# Tuning a nanobody against a DUF371 domain-containing protein

A binding site rich in polar groups poses a chemical problem. Aspartates, asparagines and threonines are comfortable in water, and a binder that covers them must replace that water with well-placed partners while also fitting the surface. Here a nanobody (VHH) meets such a site, made mostly of loops and strands, on a DUF371 domain-containing protein. All structures and binding outcomes below are computed, and none has been measured.

Target sequence: MTLEEVVRAQGHENVSGEHASTLEVTSDDFLTPAGDCILAIEADRVPADFDEEFVKACQDANATITATIEADDQNVTVTGTGHPDLSFENDRSHVLRTSDYVDDRTVMVNADAAAGDVDRDLVDALADGSEATLTLSVEHSNE

Starting nanobody: DVQLQASGGGSVQAGGSLRLSCVASQNISRLPLLGWYRQVPGSQRERVALIVLSIINYAGSVEGRFTISRDNAKNSIYLQMNNLKPEDSAVYYCRASGVKSYWGQGTQVTVSS

In silico complex, binder last:
């Protein structure tokens, strides 16, 4: 069973995509150069907006979570897992983590890529201020 | 806790091959992430090859040359490294992860030109 949530956002001139362990999409309306994990701002939906069935599916360490970020004609897909402690209660940001650490912004752990791994063509499109789409999908493993 | 023991490193000439092994102290067949990372002194640990559930992902710099595999009966993860280059020289760490992450102690790979 595959469920998904779509978030629309914007790039920003300060998108650098340099962080080695996380990737973030935020509803904040600003980005400073220090925010090197943030690929998109002004997200129209936050983790707290997600459907209950999607959230429950993500609360399993054996669930596959896929994040696809698209801007212009560029995209990246990041694959990771769910975690029983994912709360989906944050009202500001979505964070993908290559580690197993969970806070209330975390929507994926054990990610196979962070912001620093994203193709520079996508980073450049986001740095030009292109509109961005984040699609999160979850597939529950057959047990 | 799961303990991981990495082995198979060594010195090899450029163009050569090595096979890394990682043996787990417990059954790892149900852990959703298995993989290999590498680290050069002074740099952050970087992804080399991961199995996330059934999906395999390689770093671009090793794709086509390295192959990750697993043997659940032996609680083992492998990395076959072919056509080695000097820039592949690093300490290689295996990882197994789910709710928690477990790391091997590392095995040194040195590729001379």
């Amino acid at each position: 069973m595959t469920l998904e949530e779509v978030v629309r956002a914007q790039g920003h001139e300060n998108v650098s995509g340099e962080h080695a362990s996380t990737l973030e999409v935020t509803s904040d309306d600003f980005l400073t150069p220090a925010g090197d994990c943030i690929l998109a701002i002004e997200a129209d939906r936050v983790p707290a907006d997600f459907d209950e069935e999607f959230v429950k599916a993500c609360q399993d360490a054996n669930a596959t979570i896929t994040a696809t970020i698209e801007a212009d004609d560029q995209n990246v897909t990041v694959t990771g897992t769910g975690h029983p402690d994912l709360s989906f209660e944050n009202d500001r940001s979505h964070v993908l983590r290559t580690s197993d650490y969970v806070d209330d912004r975390t929507v994926m752990v054990n990610a196979d890529a962070a912001a620093g791994d994203v193709d520079r063509d996508l980073v450049d499109a986001l740095a030009d201020g292109s509109e961005a789409t984040l699609t999160l999908s979850v597939e529950h493993s057959n047990e | 806790d799961v303990q991981l023991q990495a082995s198979g490193g060594g010195s090899v000439q450029a163009g050569g091959s090595l096979r890394l092994s990682c043996v787990a102290s417990q059954n790892i067949s149900r852990l959703p992430l298995l993989g290999w990372y590498r680290q050069v002194p002074g740099s952050q640990r970087e992804r080399v090859a991961l199995i996330v559930l059934s999906i395999i992902n390689y770093a671009g710099s090793v794709e086509g040359r390295f192959t990750i595999s697993r043997d659940n009966a032996k609680n083992s993860i492998y990395l076959q490294m072919n056509n080695l280059k000097p820039e592949d020289s690093a300490v290689y760490y295996c990882r197994a992860s789910g709710v928690k992450s477990y790391w091997g102690q590392g095995t040194q790979v040195t590729v001379s030109s």

Residues are numbered sequentially along each chain, without an antibody numbering scheme. Each candidate is built from and compared with the baseline, the best design so far, and every mutation is in the nanobody.

## Asn57Leu

Asn57Leu ranks far worse than the starting design. In CDR2, Asn57 lies against the target's Asp112 and hydrogen-bonds to it. Leucine is similar in size but offers a carboxylate no polar partner, which may explain why the candidate has no reliable binding pose.

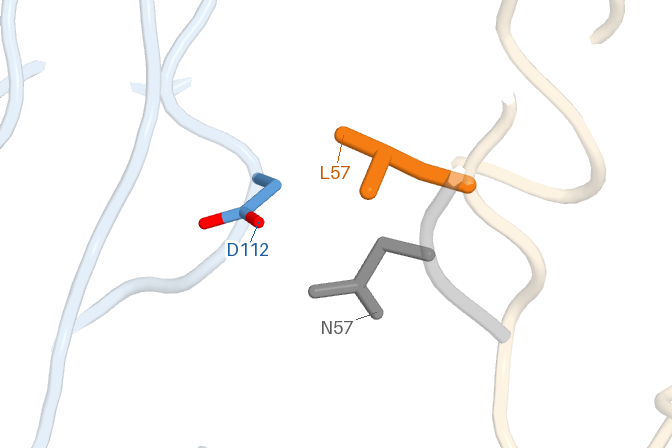
Asn57Leu beside target Asp112, with the old side chain in gray, the new one in orange and target residues in blue. Dashes in these pictures mark polar contacts in a single prediction; the text follows the consensus of the predictions, so the two can differ.

## Gly98Ser/Val99Ile

This CDR3 pair ranks worse. In the baseline, the backbone of Gly98 hydrogen-bonds to target Asn110, while Val99 makes a backbone bond to target His83 and rests on the neighboring Pro84. Both mutations add bulk where the main chain approaches the target. Crowding is plausible, but the candidate's pose is uncertain and neither change can be singled out.

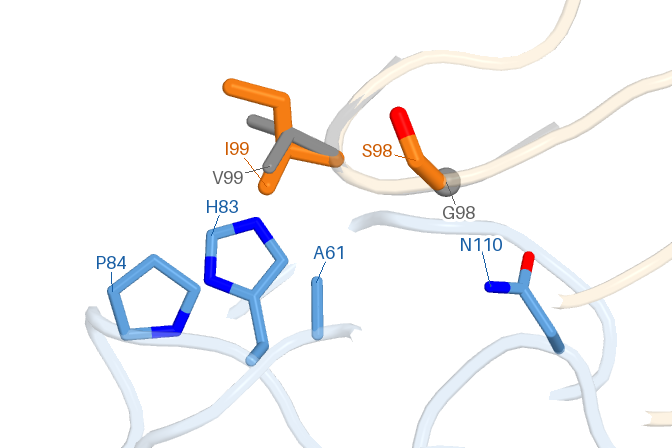
Gly98Ser/Val99Ile with target Ala61, His83, Pro84 and Asn110.

## Val99Glu

Predicted affinity rises with Val99Glu, and this candidate becomes the baseline. Glutamate keeps valine's backbone bond to target His83 and its packing on Pro84, so the contacts do not explain the gain. Possibly its methylene groups suffice for packing while its charged tip suits the polar surroundings.

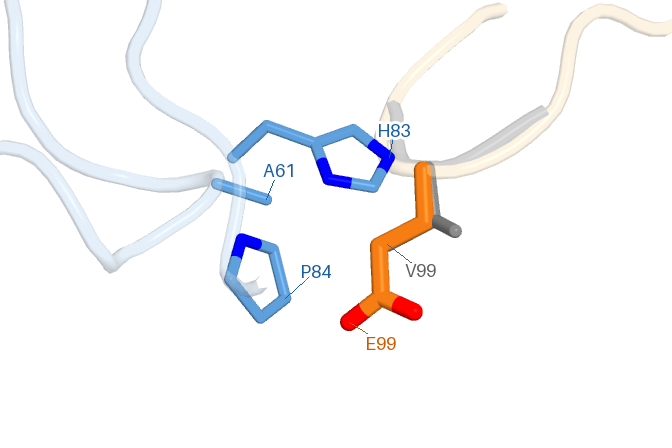
Val99Glu with target Ala61, His83 and Pro84.

## Ser97His/Ser101Ala

Ser97His/Ser101Ala underperforms badly in silico. In the baseline's CDR3, Ser97 hydrogen-bonds to target Asn110, and Ser101 engages target Asp100 through both backbone and side chain. Histidine needs much more room than serine, and alanine lacks the hydroxyl. Either could be why the complex can no longer be modelled with confidence.

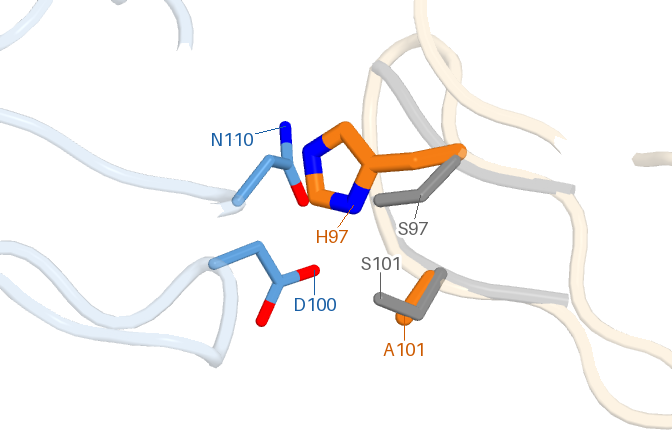
Ser97His/Ser101Ala laid onto the baseline pose, with target Asp100 and Asn110.

## Glu99Lys

With Glu99Lys, predicted affinity falls sharply. Glu99 sits against the target's His83 and Pro84, whereas the lysine variant finds no dependable pose. Since neutral valine and acidic glutamate both fit, lysine's positive charge or longer reach is the likely problem. The target has an aspartate next along that loop, Asp85, so nearby charge alone is a poor guide.

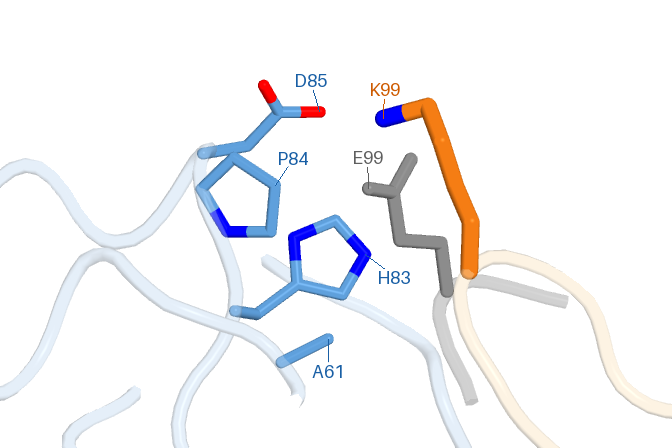
Glu99Lys laid onto the baseline pose, with target Ala61, His83, Pro84 and Asp85.

## Ile55Asn/Asn57Arg

This CDR2 pair outperforms the baseline in silico, and both mutations are carried forward. Ile55 only grazed the target's Thr79, while Asn55 settles against it. Arg57 keeps the packing on target Asp112, replaces asparagine's hydrogen bond with a salt bridge, and reaches the backbone of target Thr77. Its long, cationic side chain thus links an acidic loop to a strand, though this candidate cannot apportion the credit.

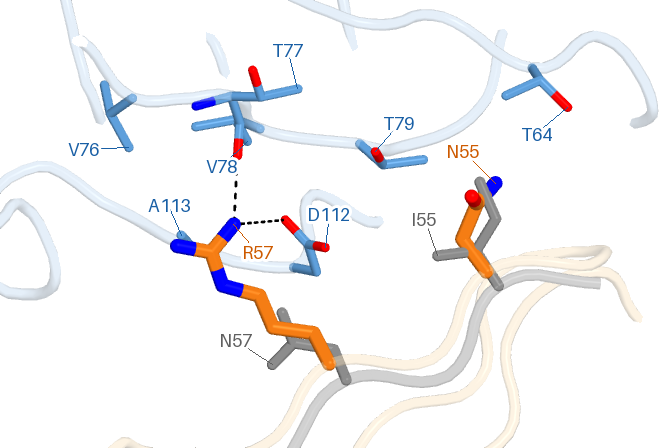
Ile55Asn/Asn57Arg with target Thr64, Val76 to Thr79, Asp112 and Ala113.

## Arg95Ser

Arg95Ser ranks far worse. At the start of CDR3, Arg95 hydrogen-bonds to the target's Thr98 backbone and to Asn110, whereas the short serine holds no lasting contact. Nanobody Ser97 also loses its bond to Asn110, although Arg57 gains packing on target Ala113. The disturbance therefore extends beyond the mutated residue, and the penalty need not come from arginine's own bonds.

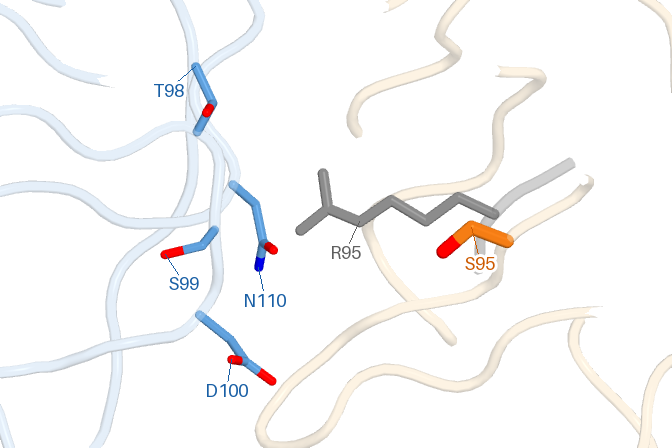
Arg95Ser with target Thr98, Ser99, Asp100 and Asn110.

## Pro32Leu/Arg57Leu

Predicted affinity drops steeply for Pro32Leu/Arg57Leu, and no convincing pose emerges. Pro32 in CDR1 had rested on target Thr81, and Arg57 had linked target Asp112 and Thr77. Leucine lacks both proline's rigidity and arginine's charge. It has already fared poorly alone at position 57, so little can be concluded about position 32.

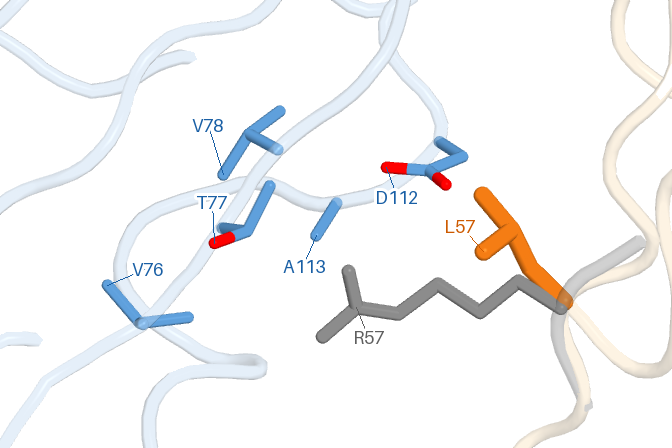
Arg57Leu laid onto the baseline pose, with target Val76, Thr77, Val78, Asp112 and Ala113.

## Arg57Ser

Arg57Ser ranks far below the baseline. The salt bridge to target Asp112 and the bond to the Thr77 backbone both disappear, leaving serine just brushing Asp112. Polarity alone seems insufficient here: the side chain must also reach its partner.

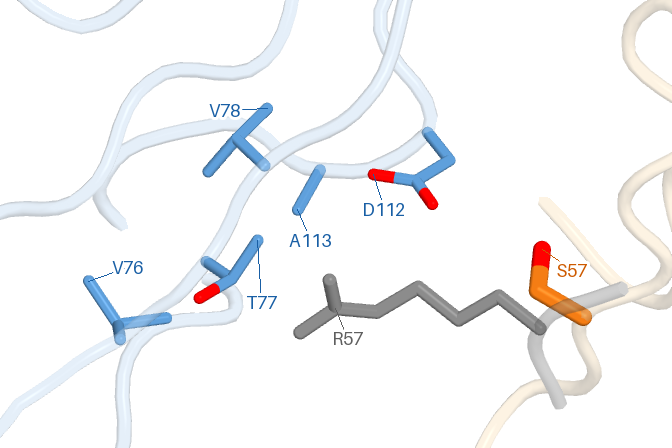
Arg57Ser with target Val76, Thr77, Val78, Asp112 and Ala113.

## Leu33Ile/Asn55Arg

This pair ranks much worse. In the baseline, Leu33 of CDR1 lies against target Asn110 and Asn55 against target Thr79. Isoleucine moves a branch closer to the backbone, and arginine adds bulk and a positive charge near nanobody Arg57. Either might disrupt the fit, but the pose is too uncertain to say.

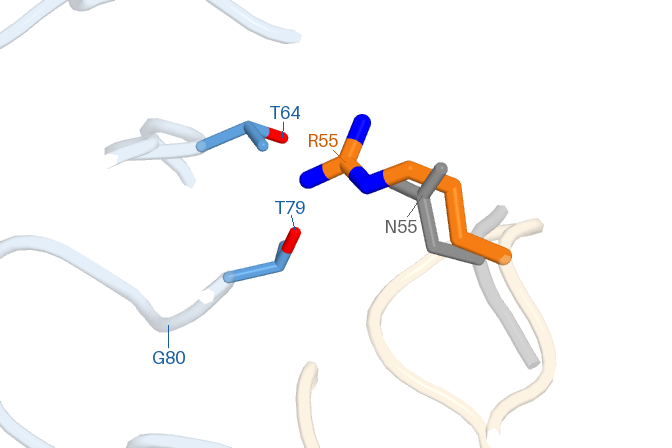
Asn55Arg laid onto the baseline pose, with target Thr64, Thr79 and Gly80.

## Arg95Gly

Arg95Gly ranks about level with the baseline, which keeps its arginine. Like serine, glycine gives up the bonds to target Thr98 and Asn110, and nanobody Glu99 loses its packing on target His83. However, Ser97 keeps its bond to Asn110, Asn55 gains one to target Asp112, and Arg57 gains packing on target Ala113.

Arg95's bonds thus appear dispensable when the rest of the interface adjusts. The fate of the Ser97 bond may be part of what separates glycine from serine.

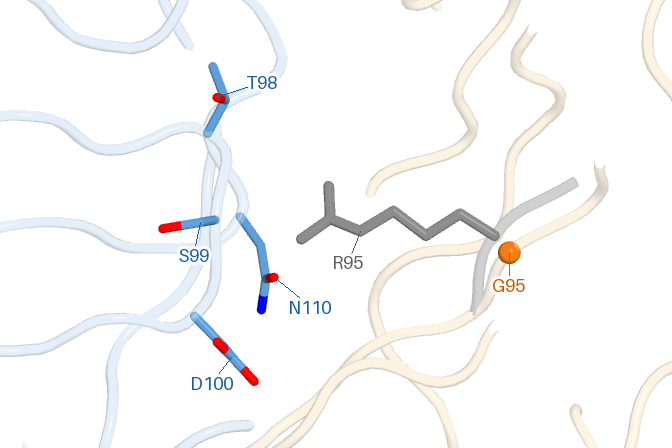
Arg95Gly with target Thr98, Ser99, Asp100 and Asn110.

## Arg57Asn

Predicted affinity falls with Arg57Asn. Asparagine still lies against target Asp112 and hydrogen-bonds to it, but the salt bridge and the bond to target Thr77 are gone, as is nanobody Asn55's packing on target Thr79. This reversion isolates a benefit from arginine, which probably comes from combining charge with reach.

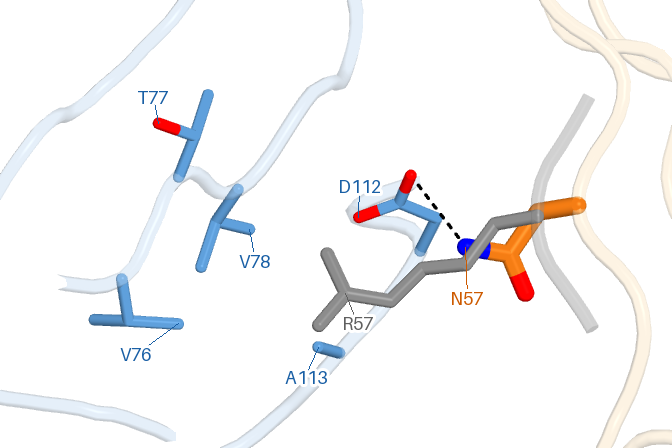
Arg57Asn with target Val76, Thr77, Val78, Asp112 and Ala113.

## Asn55Pro/Ser97Gly

In silico, Asn55Pro/Ser97Gly underperforms by a wide margin. Asn55 had packed against target Thr79, and Ser97 had bonded to target Asn110. Proline restricts the CDR2 backbone, while glycine removes a hydroxyl and loosens CDR3. No trustworthy pose results, and the two effects cannot be separated.

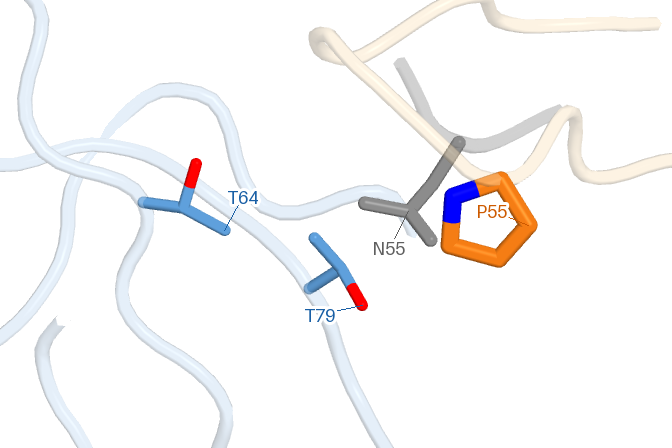
Asn55Pro laid onto the baseline pose, with target Thr64 and Thr79.

## Leu53Ile

Leu53Ile ranks better and becomes the new baseline. Both isomers pack on the target's Thr64, in a strand, but with isoleucine nanobody Asn55 gains a hydrogen bond to target Asp112. Branching nearer the backbone may subtly reposition CDR2. That bond also appeared with Arg95Gly without a net gain, so it may not be the whole explanation.

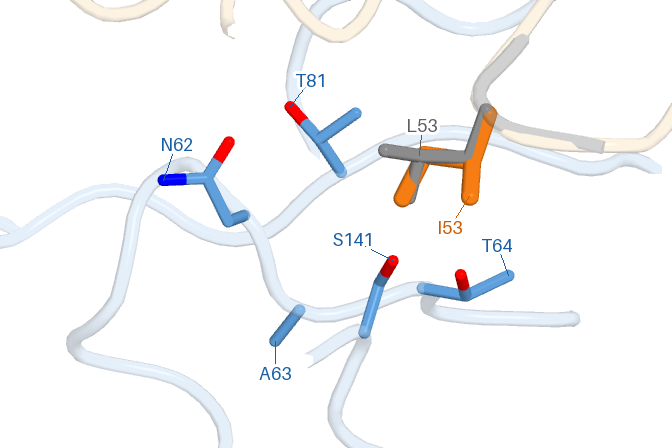
Leu53Ile with target Asn62, Ala63, Thr64, Thr81 and Ser141.

## Leu50Asn/Gly98Ser

Predicted affinity falls markedly with Leu50Asn/Gly98Ser. Asn50 in CDR2 still packs on target Asp112, as leucine did, and Ser98 keeps glycine's backbone bond to target Asn110. Nanobody Val52 and Arg57 even add packing on target Asp112 and Ala113, respectively. The contacts do not account for the decline; burying a polar amide or straining the loop at position 98 are possible causes.

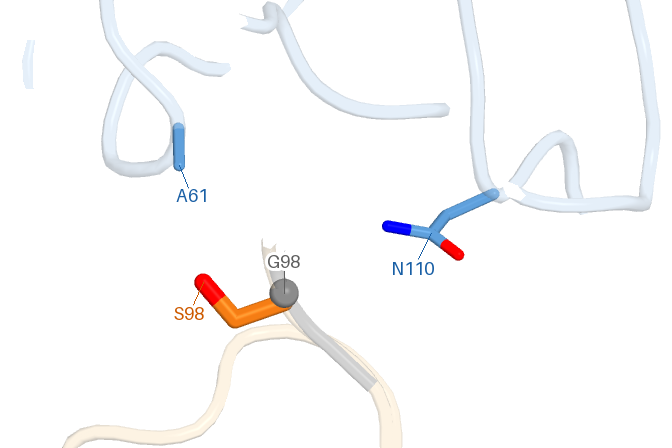
Gly98Ser with target Ala61 and Asn110.

## Leu50Gln/Ser101Thr

This pair ranks below the baseline. Where Leu50 packed on target Asp112, Gln50 only skims Ala111 and Asp112. Thr101 keeps the backbone bond to target Asp100 and adds a side-chain bond, but nanobody Ser97 loses its bond to target Asn110. The losses apparently outweigh the gain, though neither mutation is tested alone.

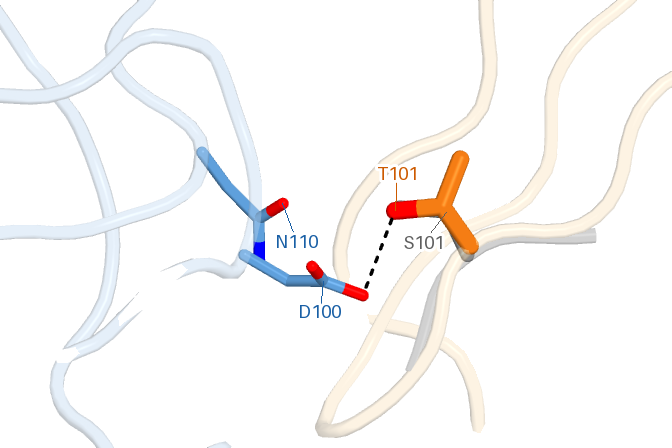
Ser101Thr with target Asp100 and Asn110.

## Ile53Val/Arg57Ile

Ile53Val/Arg57Ile ranks far worse and lacks a credible pose. Valine shortens the side chain that packed on target Thr64, and isoleucine cannot reproduce arginine's polar links to target Asp112 and Thr77. The result fits the poor showing of leucine at position 57, leaving valine's effect unknown.

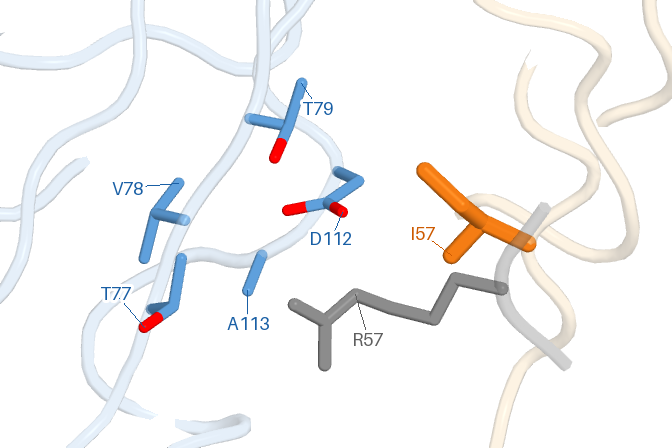
Arg57Ile with target Thr77, Val78, Thr79, Asp112 and Ala113.

## Glu99Arg/Ser101Tyr

With Glu99Arg/Ser101Tyr, predicted affinity falls a long way. Glu99 had nestled against target His83 and Pro84, and the backbone of Ser101 had bonded to target Asp100. The candidate cannot be placed on the target with confidence. Arginine repeats the long, cationic character of lysine at position 99, but tyrosine's bulky ring could also contribute.

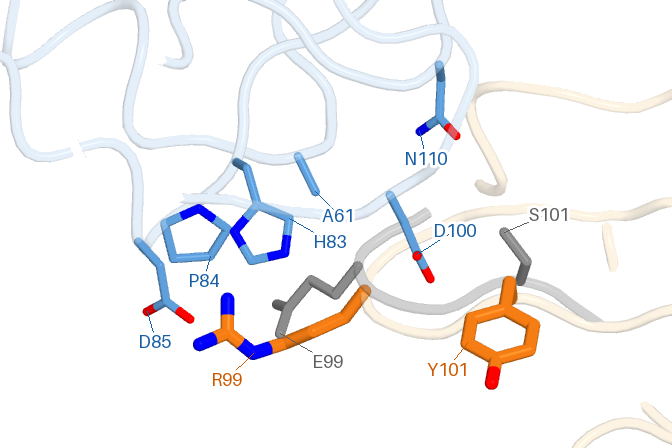
Glu99Arg/Ser101Tyr laid onto the baseline pose, with target Ala61, His83, Pro84, Asp85, Asp100 and Asn110.

## The resulting design

The best design carries Leu53Ile/Ile55Asn/Asn57Arg/Val99Glu. It ranks far better than the start, and its interface is predicted with confidence.

Final nanobody: DVQLQASGGGSVQAGGSLRLSCVASQNISRLPLLGWYRQVPGSQRERVALIVISNIRYAGSVEGRFTISRDNAKNSIYLQMNNLKPEDSAVYYCRASGEKSYWGQGTQVTVSS

The unmutated framework residue Arg47 also changes partners. Initially bonded to the backbone of target Asp112, it now bonds to the backbone of target Ala20, packs on Thr98 and forms a salt bridge with Asp117 in a helix. This shift cannot be traced to any one mutation.

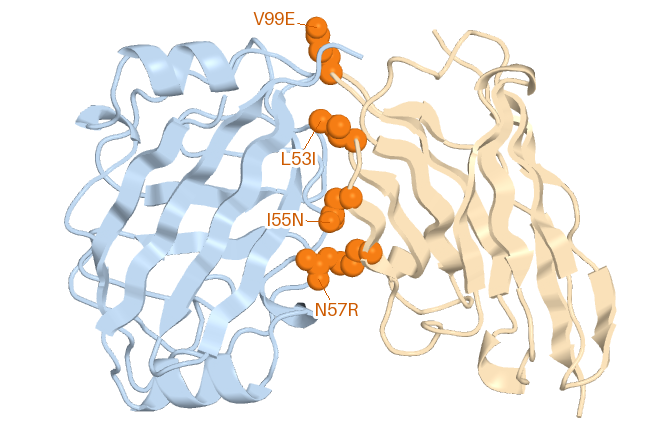
The whole final complex, with the target in pale blue, the nanobody in pale orange and side chains that differ from the start as orange spheres.

## What this target wants from a binder

Around the target's Asp112, the predictions favor a long, cationic side chain at nanobody position 57, where arginine also reaches the target's Thr77 backbone. Asparagine is a poorer substitute, and serine and leucine are much poorer. Asn55 supports this site, though its own contribution is not isolated. Nearby, the favored design keeps hydrophobic packing: Leu50 on target Asp112, Val52 on Thr79 and Gly80, and Ile53, preferred over leucine, on Thr64. In CDR1, Pro32 and Leu33 cover target Thr81 and Asn110.

In CDR3, the predictions favor glutamate at position 99 against target His83 and Pro84, and argue against a long positive side chain there. They support keeping the small Ser97, Gly98 and Ser101, which bond to target Asn110 and Asp100, although these positions were changed only in pairs. Position 95 accepts arginine or glycine, but serine is best avoided.

Overall, the modelled site rewards a close fit and charge placed at particular positions. Extra contacts alone do not assure a higher predicted affinity.